The target is Calglandulin: MAHRFTPEQLVEYKEAFSLFDKDGDGAVTTAELGIVLRSLGHNPTEVQLQAIVQDVDANHSGKVDFNEFLVLVAKNTKSYEEEEEEIREAFRVFDKNGNGYITVGELRHVMTNLGEKLTDEEVDQMIKDADLDGDGKVNYEEFVQVMTEK

The starting minibinder is: SREKAFKRIRRRLFRQYLIKIARYMMFEDFYKKNGSENEAILYLLEKSREEIEEVAEELRELIRLYAYYFQ

This is the structural model for those sequences.
């Protein structure tokens, strides 16, 4: 473990790891790596995730313990600036008219039509949990703030 | 607290979901504007749609875990 992790980061990483360690055996499956990494704010591409799985599962155990997970996180850490830029880029794509805002209806529409069919209730709950359900419009500042807020 | 961890993770997964949708929409726009069939763009569209579906399933898994811990 050559990388620097603050005590606060280690607590956060352990919390996320533990939520997906359903057996309580100190490891998560390689199938669960995607959700664990995304829960910590990483956004690996499918190619990146496949490479990560290949690297970690070289002995074909199908499991990743916490120390191995920390190595993966250290290799794949994004800076705050990189995360913010991804979010800003997403807003620009959603704001097709360049008006500086997106409607909640537009967000709901893309969320239900491009993935597995999330129910309207599931979508509404996620929008509410992200504090995006205000007056039906989300401007650039609100979107970035909500999406970068811990 | 475990509840704070769930809210934080839910927000992060929601962020990932939206980022992946935006990326798909960029590839779709590129495909429409060029007007010619490009196998690389079709591959990227297929893969980006698969990534959206994967995060959606992860969001459902998180909902089930929340129910397990709090209901």
């Amino acid at each position: 473990m050559a990388h620097r992790f603050t005590p606060e980061q280690l607590v956060e990483y352990k919390e996320a790891f533990s939520l997906f360690d359903k057996d309580g055996d100190g490891a998560v499956t390689t199938a669960e790596l995607g959700i664990v990494l995304r829960s910590l704010g990483h956004n690996p591409t499918e190619v990146q995730l496949q490479a990560i799985v290949q690297d970690v599962d070289a002995n074909h155990s199908g499991k990743v313990d916490f120390n191995e997970f920390l190595v993966l996180v250290a290799k794949n850490t994004k800076s705050y600036e990189e995360e913010e830029e991804e979010i800003r880029e997403a807003f620009r794509v959603f704001d097709k008219n360049g008006n500086g805002y997106i409607t909640v209806g537009e967000l709901r529409h893309v969320m239900t039509n491009l993935g597995e069919k999330l129910t309207d209730e599931e979508v509404d709950q996620m929008i509410k949990d992200a504090d995006l359900d205000g007056d039906g419009k989300v401007n650039y500042e609100e979107f970035v703030q909500v999406m970068t807020e811990k | 607290s475990r509840e704070k961890a769930f809210k934080r993770i839910r927000r992060r997964l929601f962020r990932q979901y939206l980022i992946k949708i935006a990326r798909y929409m960029m590839f779709e726009d590129f495909y429409k504007k060029n007007g010619s069939e490009n196998e690389a763009i079709l591959y990227l569209l297929e893969k980006s749609r698969e990534e959206i579906e994967e995060v959606a399933e992860e969001l459902r898994e998180l909902i089930r875990l929340y129910a397990y811990y709090f209901q």

Every structure and binding outcome described here is computed, not measured.

What happens with R8K and I9N in the binder's first helix and V55I in its second? Predicted affinity stays about the same, so the starting design remains the parent, the best design so far. Arg8 forms salt bridges with target Glu12 and Glu15, and Ile9 rests against target Ala16 and Ser39. The replacements lose these contacts, which suggests they contribute little. Position 55 hardly meets the target in either form.

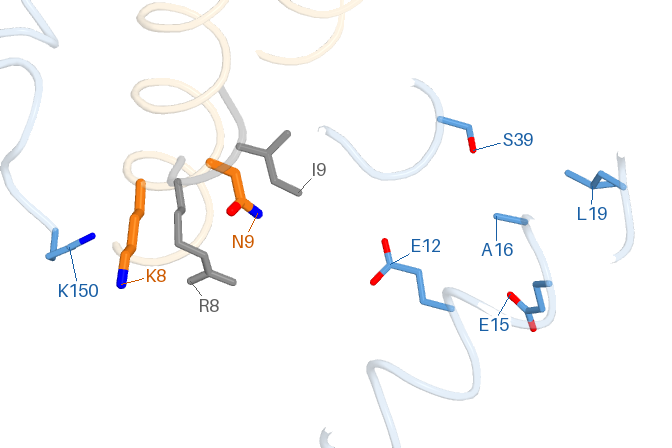
R8K and I9N near target Glu12, Glu15, Ala16 and Ser39, with old side chains gray, new ones orange and target residues blue. Dashes in these pictures mark polar contacts in a single prediction; the description keeps to bonds found in a majority of the models.

How does F14H, in the first helix, fare? It ranks worse and is dropped. Phe14 sits among target Met111, Met126, Ile127, Ala130, Leu132 and Met147, whereas histidine reaches only Met126. A ring that is both bulky and polar may suit this greasy pocket poorly.

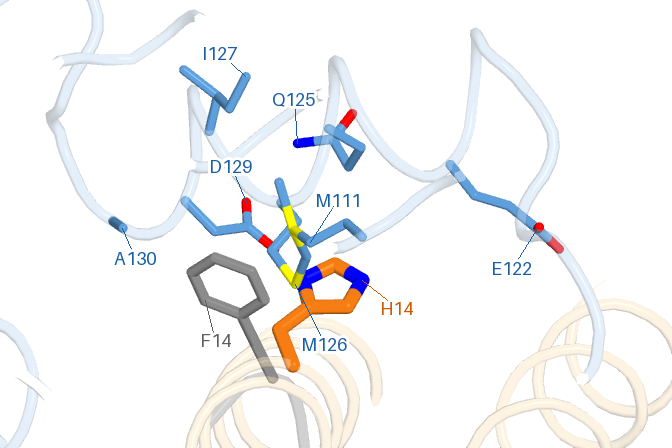
F14H beside target Met111, Met126, Ile127 and Ala130.

What about R12K with L18D on the same helix? This is a far poorer predicted binder, with no reliable placement on the target. In the parent, Arg12 pairs with target Glu12, and Leu18 nestles among target Phe94, Leu107, Met111, Phe143 and Met147. Lysine preserves the positive charge, so burying aspartate in a hydrophobic pocket is the likelier problem, though the mutations are not tested separately.

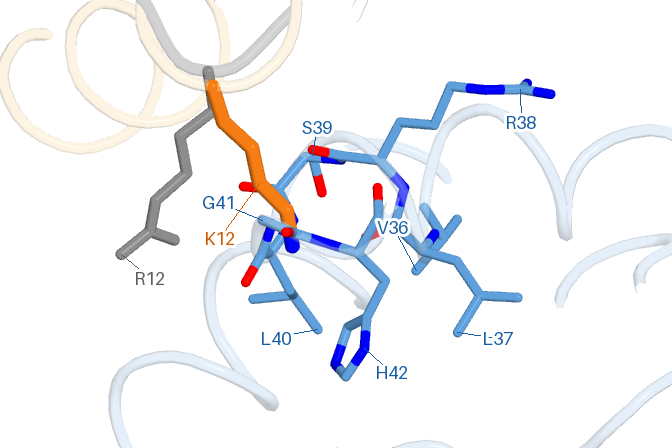
R12K, laid onto the parent's pose, near target Arg38, Ser39 and Leu40.

What do two aromatic mutations, R12Y and L59W, do? The rank is about level, and the parent stays. Tyr12 trades the salt bridge to target Glu12 for a hydrogen bond and packing with target Arg38, and the binder shifts. On the second helix, Trp59 touches target Met126 as leucine does, so its extra bulk finds no new partner.

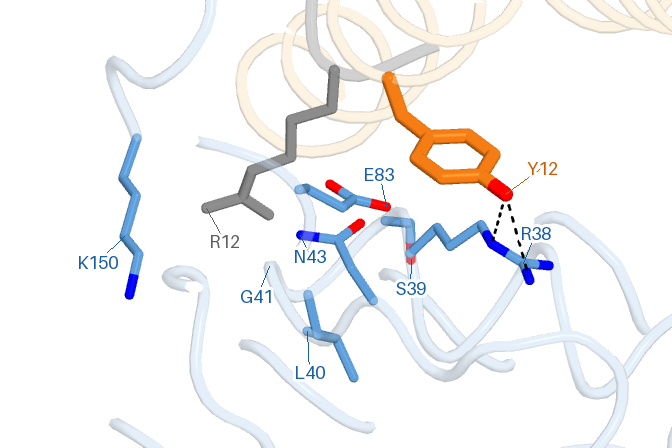
R12Y with target Arg38, Ser39 and Leu40.

Does R12I with E53N change the picture? The pair is predicted to be harmless but brings no gain, and is not kept. Ile12 still lies against target Ser39 and Leu40 without arginine's salt bridge, again suggesting that the charge is dispensable. Asn53, on the second helix, only grazes the target around Gly115.

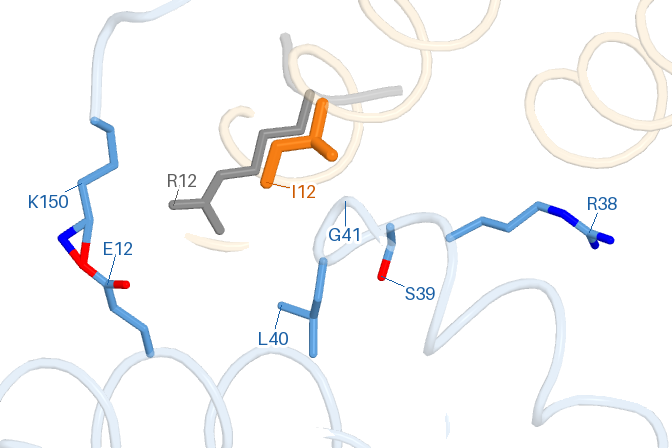
R12I near target Glu12, Ser39 and Leu40.

How about R10S in the first helix and K47R in the second? Predicted affinity hardly moves, leaving the parent in place. Serine gives up Arg10's salt bridge to target Asp129, perhaps cheaply because water competes for such charges. Position 47 makes no lasting target contact before or after.

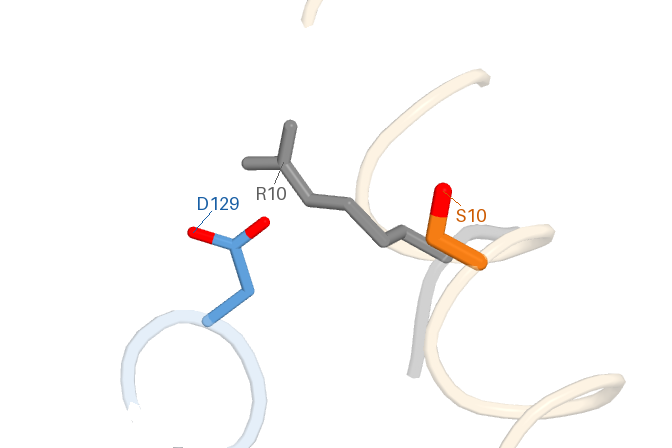
R10S opposite target Asp129.

What follows from combining L13Q, I52G and R60I? The design ranks far worse, and its bound arrangement is uncertain. In the parent, Leu13 contacts target Ile35 and Arg38. On the second helix, Ile52 contacts target Leu114, while Arg60 engages target Lys117, Leu118 and Glu122. Losing these interactions could matter, as could glycine's tendency to loosen a helix, but no single mutation can be blamed.

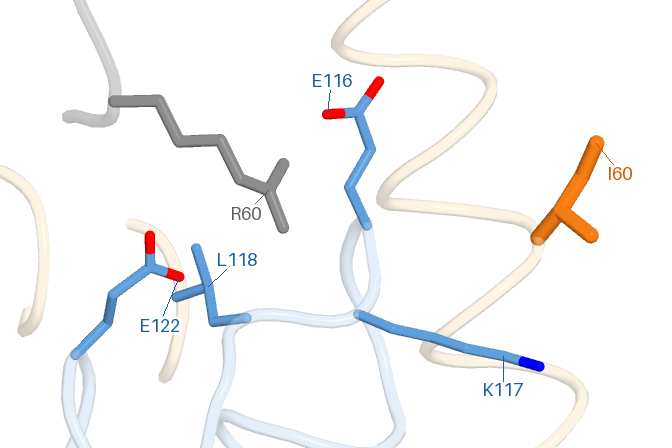
R60I, overlaid on the parent's pose, near target Lys117, Leu118 and Glu122.

Where do F14Y, L18F and I63R lead? Predicted affinity is lower, and all three are discarded. No dependable pose emerges to explain why. Tyr14 adds a hydroxyl and Phe18 adds bulk where the parent fills hydrophobic pockets, so crowding is plausible. Arg63 also replaces an isoleucine that leans on target Glu122.

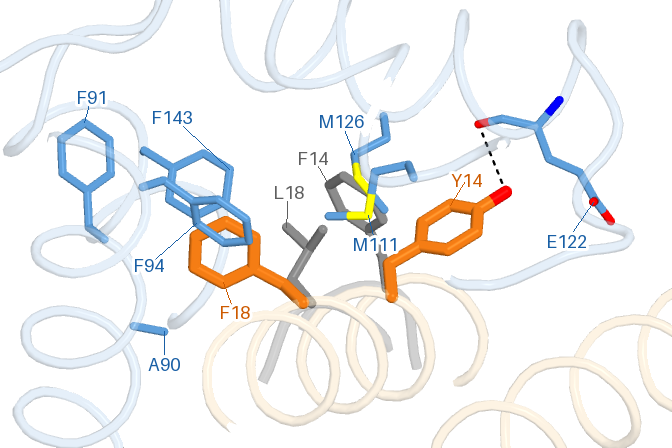
L18F and F14Y among target Phe94, Met111, Met126 and Phe143.

What does E53V do alone? It ranks about the same and is not carried forward. Glutamate merely brushes target Glu116 and valine brushes target Gly115, consistent with a peripheral position where side-chain chemistry matters little.

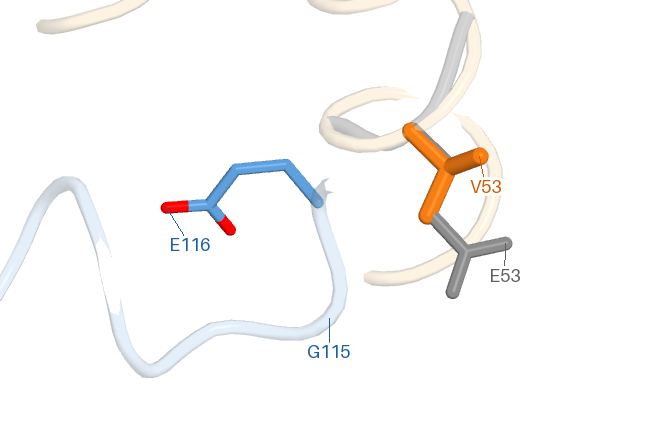
E53V beside target Gly115 and Glu116.

And what of F14T? It is a better predicted binder and becomes the parent. Threonine keeps only target Met126 and Ala130 from phenylalanine's pocket. Nearby, binder Arg11 gains contact with target Asp129, and binder Arg15 hydrogen-bonds to the backbone of target Val146 and Glu149. A small side chain may let the helix settle more comfortably. Those Arg15 bonds also appear with F14H, however, so they cannot alone explain the gain.

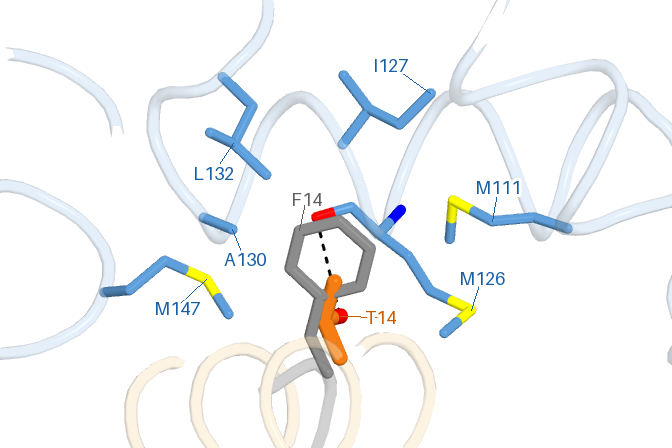
F14T with target Met111, Met126, Ala130 and Met147.

How does this parent respond to the neighboring mutations Q16N and Y17F? Predicted affinity is higher, and both are kept. The shorter Asn16 hydrogen-bonds to the backbone of target Arg38 and His42, replacing glutamine's bonds to Gly41 and Asn43. Phe17 loses tyrosine's hydrogen bonds to the target backbone but stays against target Met111, Leu118 and Met126, a nonpolar patch that may prefer a plain ring. Either mutation could be responsible.

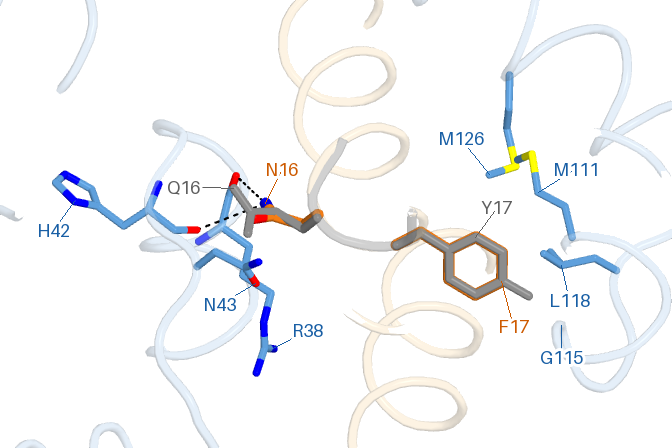
Y17F and Q16N with target Arg38, His42, Met111 and Leu118.

What is the effect of I9A, Y31W and R60A? Together they are predicted to be harmful, so the parent stands. Ala9 still touches target Ser39, and position 31 has no persistent target partner either way. Ala60 loses arginine's salt bridge to target Glu122, its hydrogen bond to the Lys117 backbone and most of its packing, making it the likeliest cause.

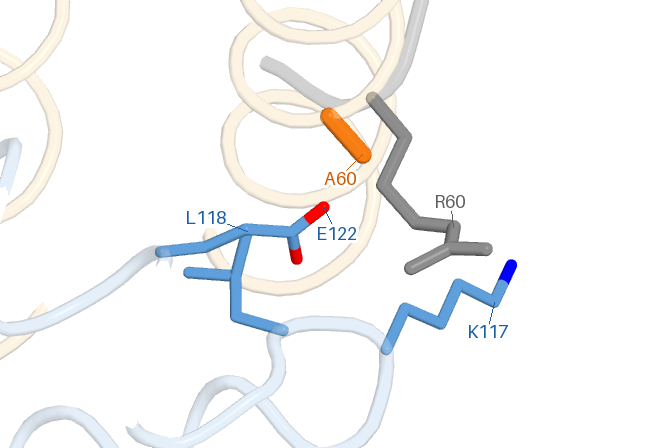
R60A facing target Lys117, Leu118 and Glu122.

Do K7V and R11K, early in the first helix, make a difference? This step ranks worse and is set aside. Lys7 only skims target Asp129, so valine has little to lose. Arg11 lies along target Asp129 and Ala130 and hydrogen-bonds to the Lys150 backbone, whereas lysine retains just Asp129. Arginine's longer reach and broader tip may matter here.

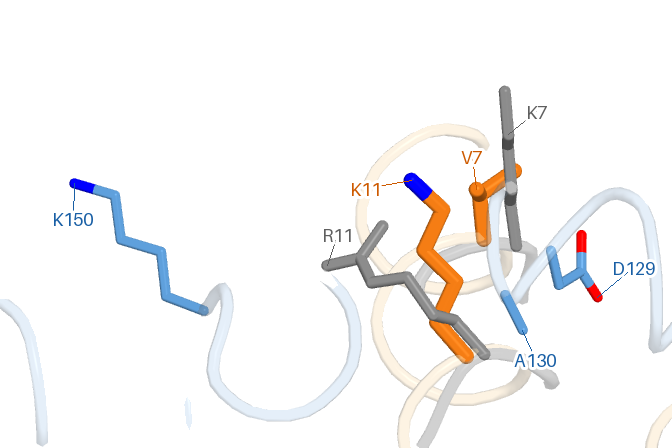
R11K and K7V near target Asp129, Ala130 and Lys150.

What does E54V bring to the second helix? The mutation is predicted to be helpful and joins the parent. Glu54 forms a salt bridge with target Arg38 but also sits near the negative target Glu46. Valine forfeits the bridge and rests against Glu46 instead. Relief of repulsion, with some added packing, apparently outweighs the loss.

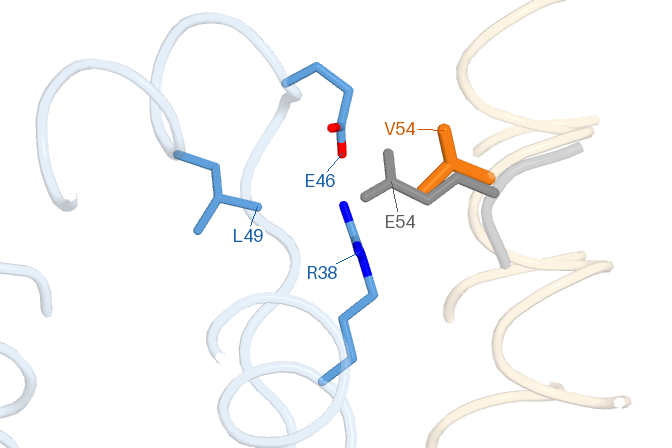
E54V near target Arg38, Glu46 and Leu49.

How do I9M, K20R and I63F fare as a group? The design ranks better, and all three carry forward. Met9 extends beyond target Ser39 to Ala16 and Leu19, and Phe63 beyond target Glu122 to Gln125 and Met126. Arg20 repeats lysine's hydrogen bonds to target Asn43 and the Pro44 backbone, still near the positive Arg38. Broader packing is a reasonable explanation, although no mutation is isolated.

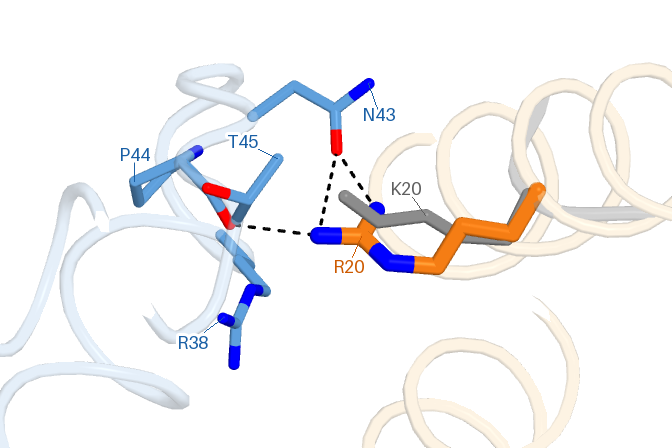
K20R beside target Arg38, Asn43 and Pro44.

What happens with L62P in the second helix? Predicted affinity is far lower, and the parent is retained. Leu62 scarcely reaches target Phe20, so little direct contact is at stake. Proline, however, lacks the backbone hydrogen-bond donor a helix needs. A distorted helix could explain why binder Phe17 and Phe63 both lose target Met126.

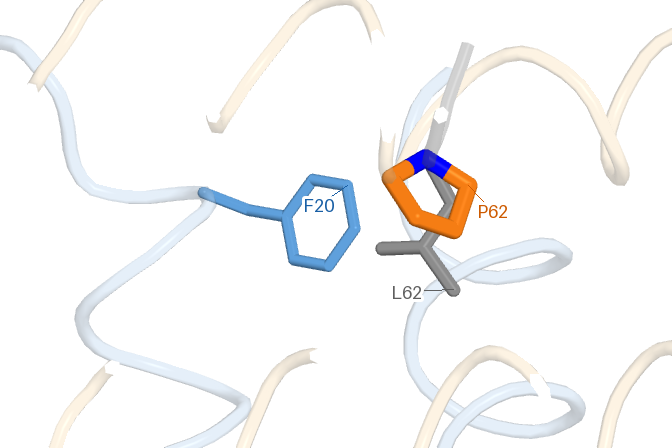
L62P near target Phe20.

What comes of R12N, E58D and E61Q? The rank is essentially unchanged, and none is adopted. Asn12 loses the salt bridge to target Glu12 but hydrogen-bonds to the Ser39 backbone. On the second helix, Asp58 preserves the salt bridge to target Arg38, and Gln61 still touches target Ile35, so the replacements seem to do much the same work.

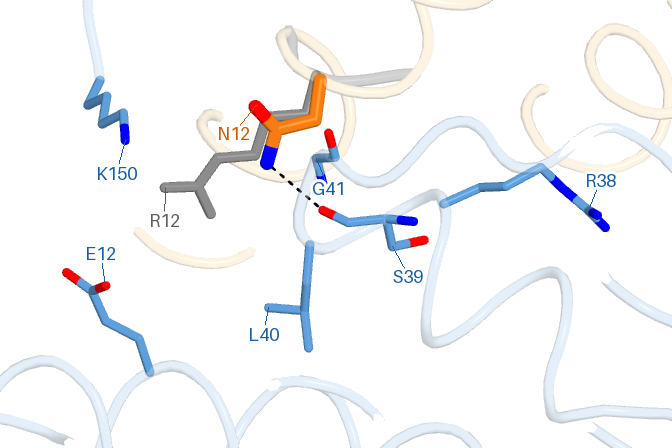
R12N with target Glu12, Ser39, Leu40 and Gly41.

The best design overall, a far better predicted binder than the start, carries I9M, F14T, Q16N, Y17F, K20R, E54V and I63F: SREKAFKRMRRRLTRNFLIRIARYMMFEDFYKKNGSENEAILYLLEKSREEIEVVAEELRELFRLYAYYFQ

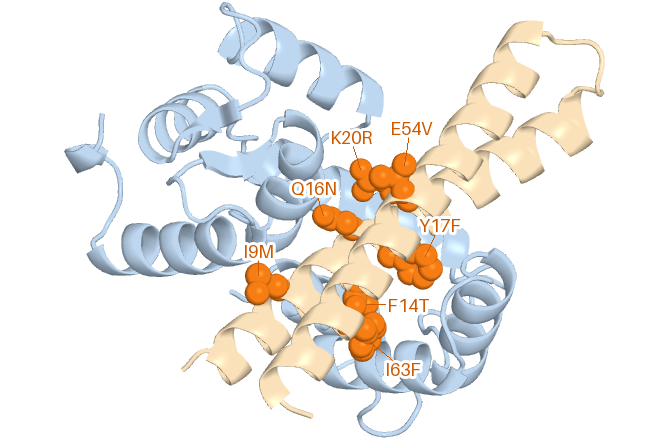
The final complex, with the target pale blue, the binder pale orange and side chains that differ from the start as orange spheres.

The predictions favor a hydrophobic face on the binder's first helix, where Phe17, Leu18, Ile21, Ala22 and Met25 cover a target surface that includes Phe94, Val110, Met111 and Met147. At binder position 14, small threonine is preferred to phenylalanine or histidine. Around this core, binder Arg11, Arg15, Asn16 and Arg20 supply hydrogen bonds to the target backbone. On the second helix, the predictions favor uncharged Val54 beside target Glu46 and appear to favor a long Arg60. Larger nonpolar side chains at binder positions 9 and 63 look useful too, though that evidence comes from combined mutations.

Binder positions 12 and 53 tolerate varied side chains. The predictions argue against proline at position 62 and, less certainly, against charge or extra bulk at 18, shortening Arg11 or Arg60, and giving up the hydrophobic side chains at 13 and 52.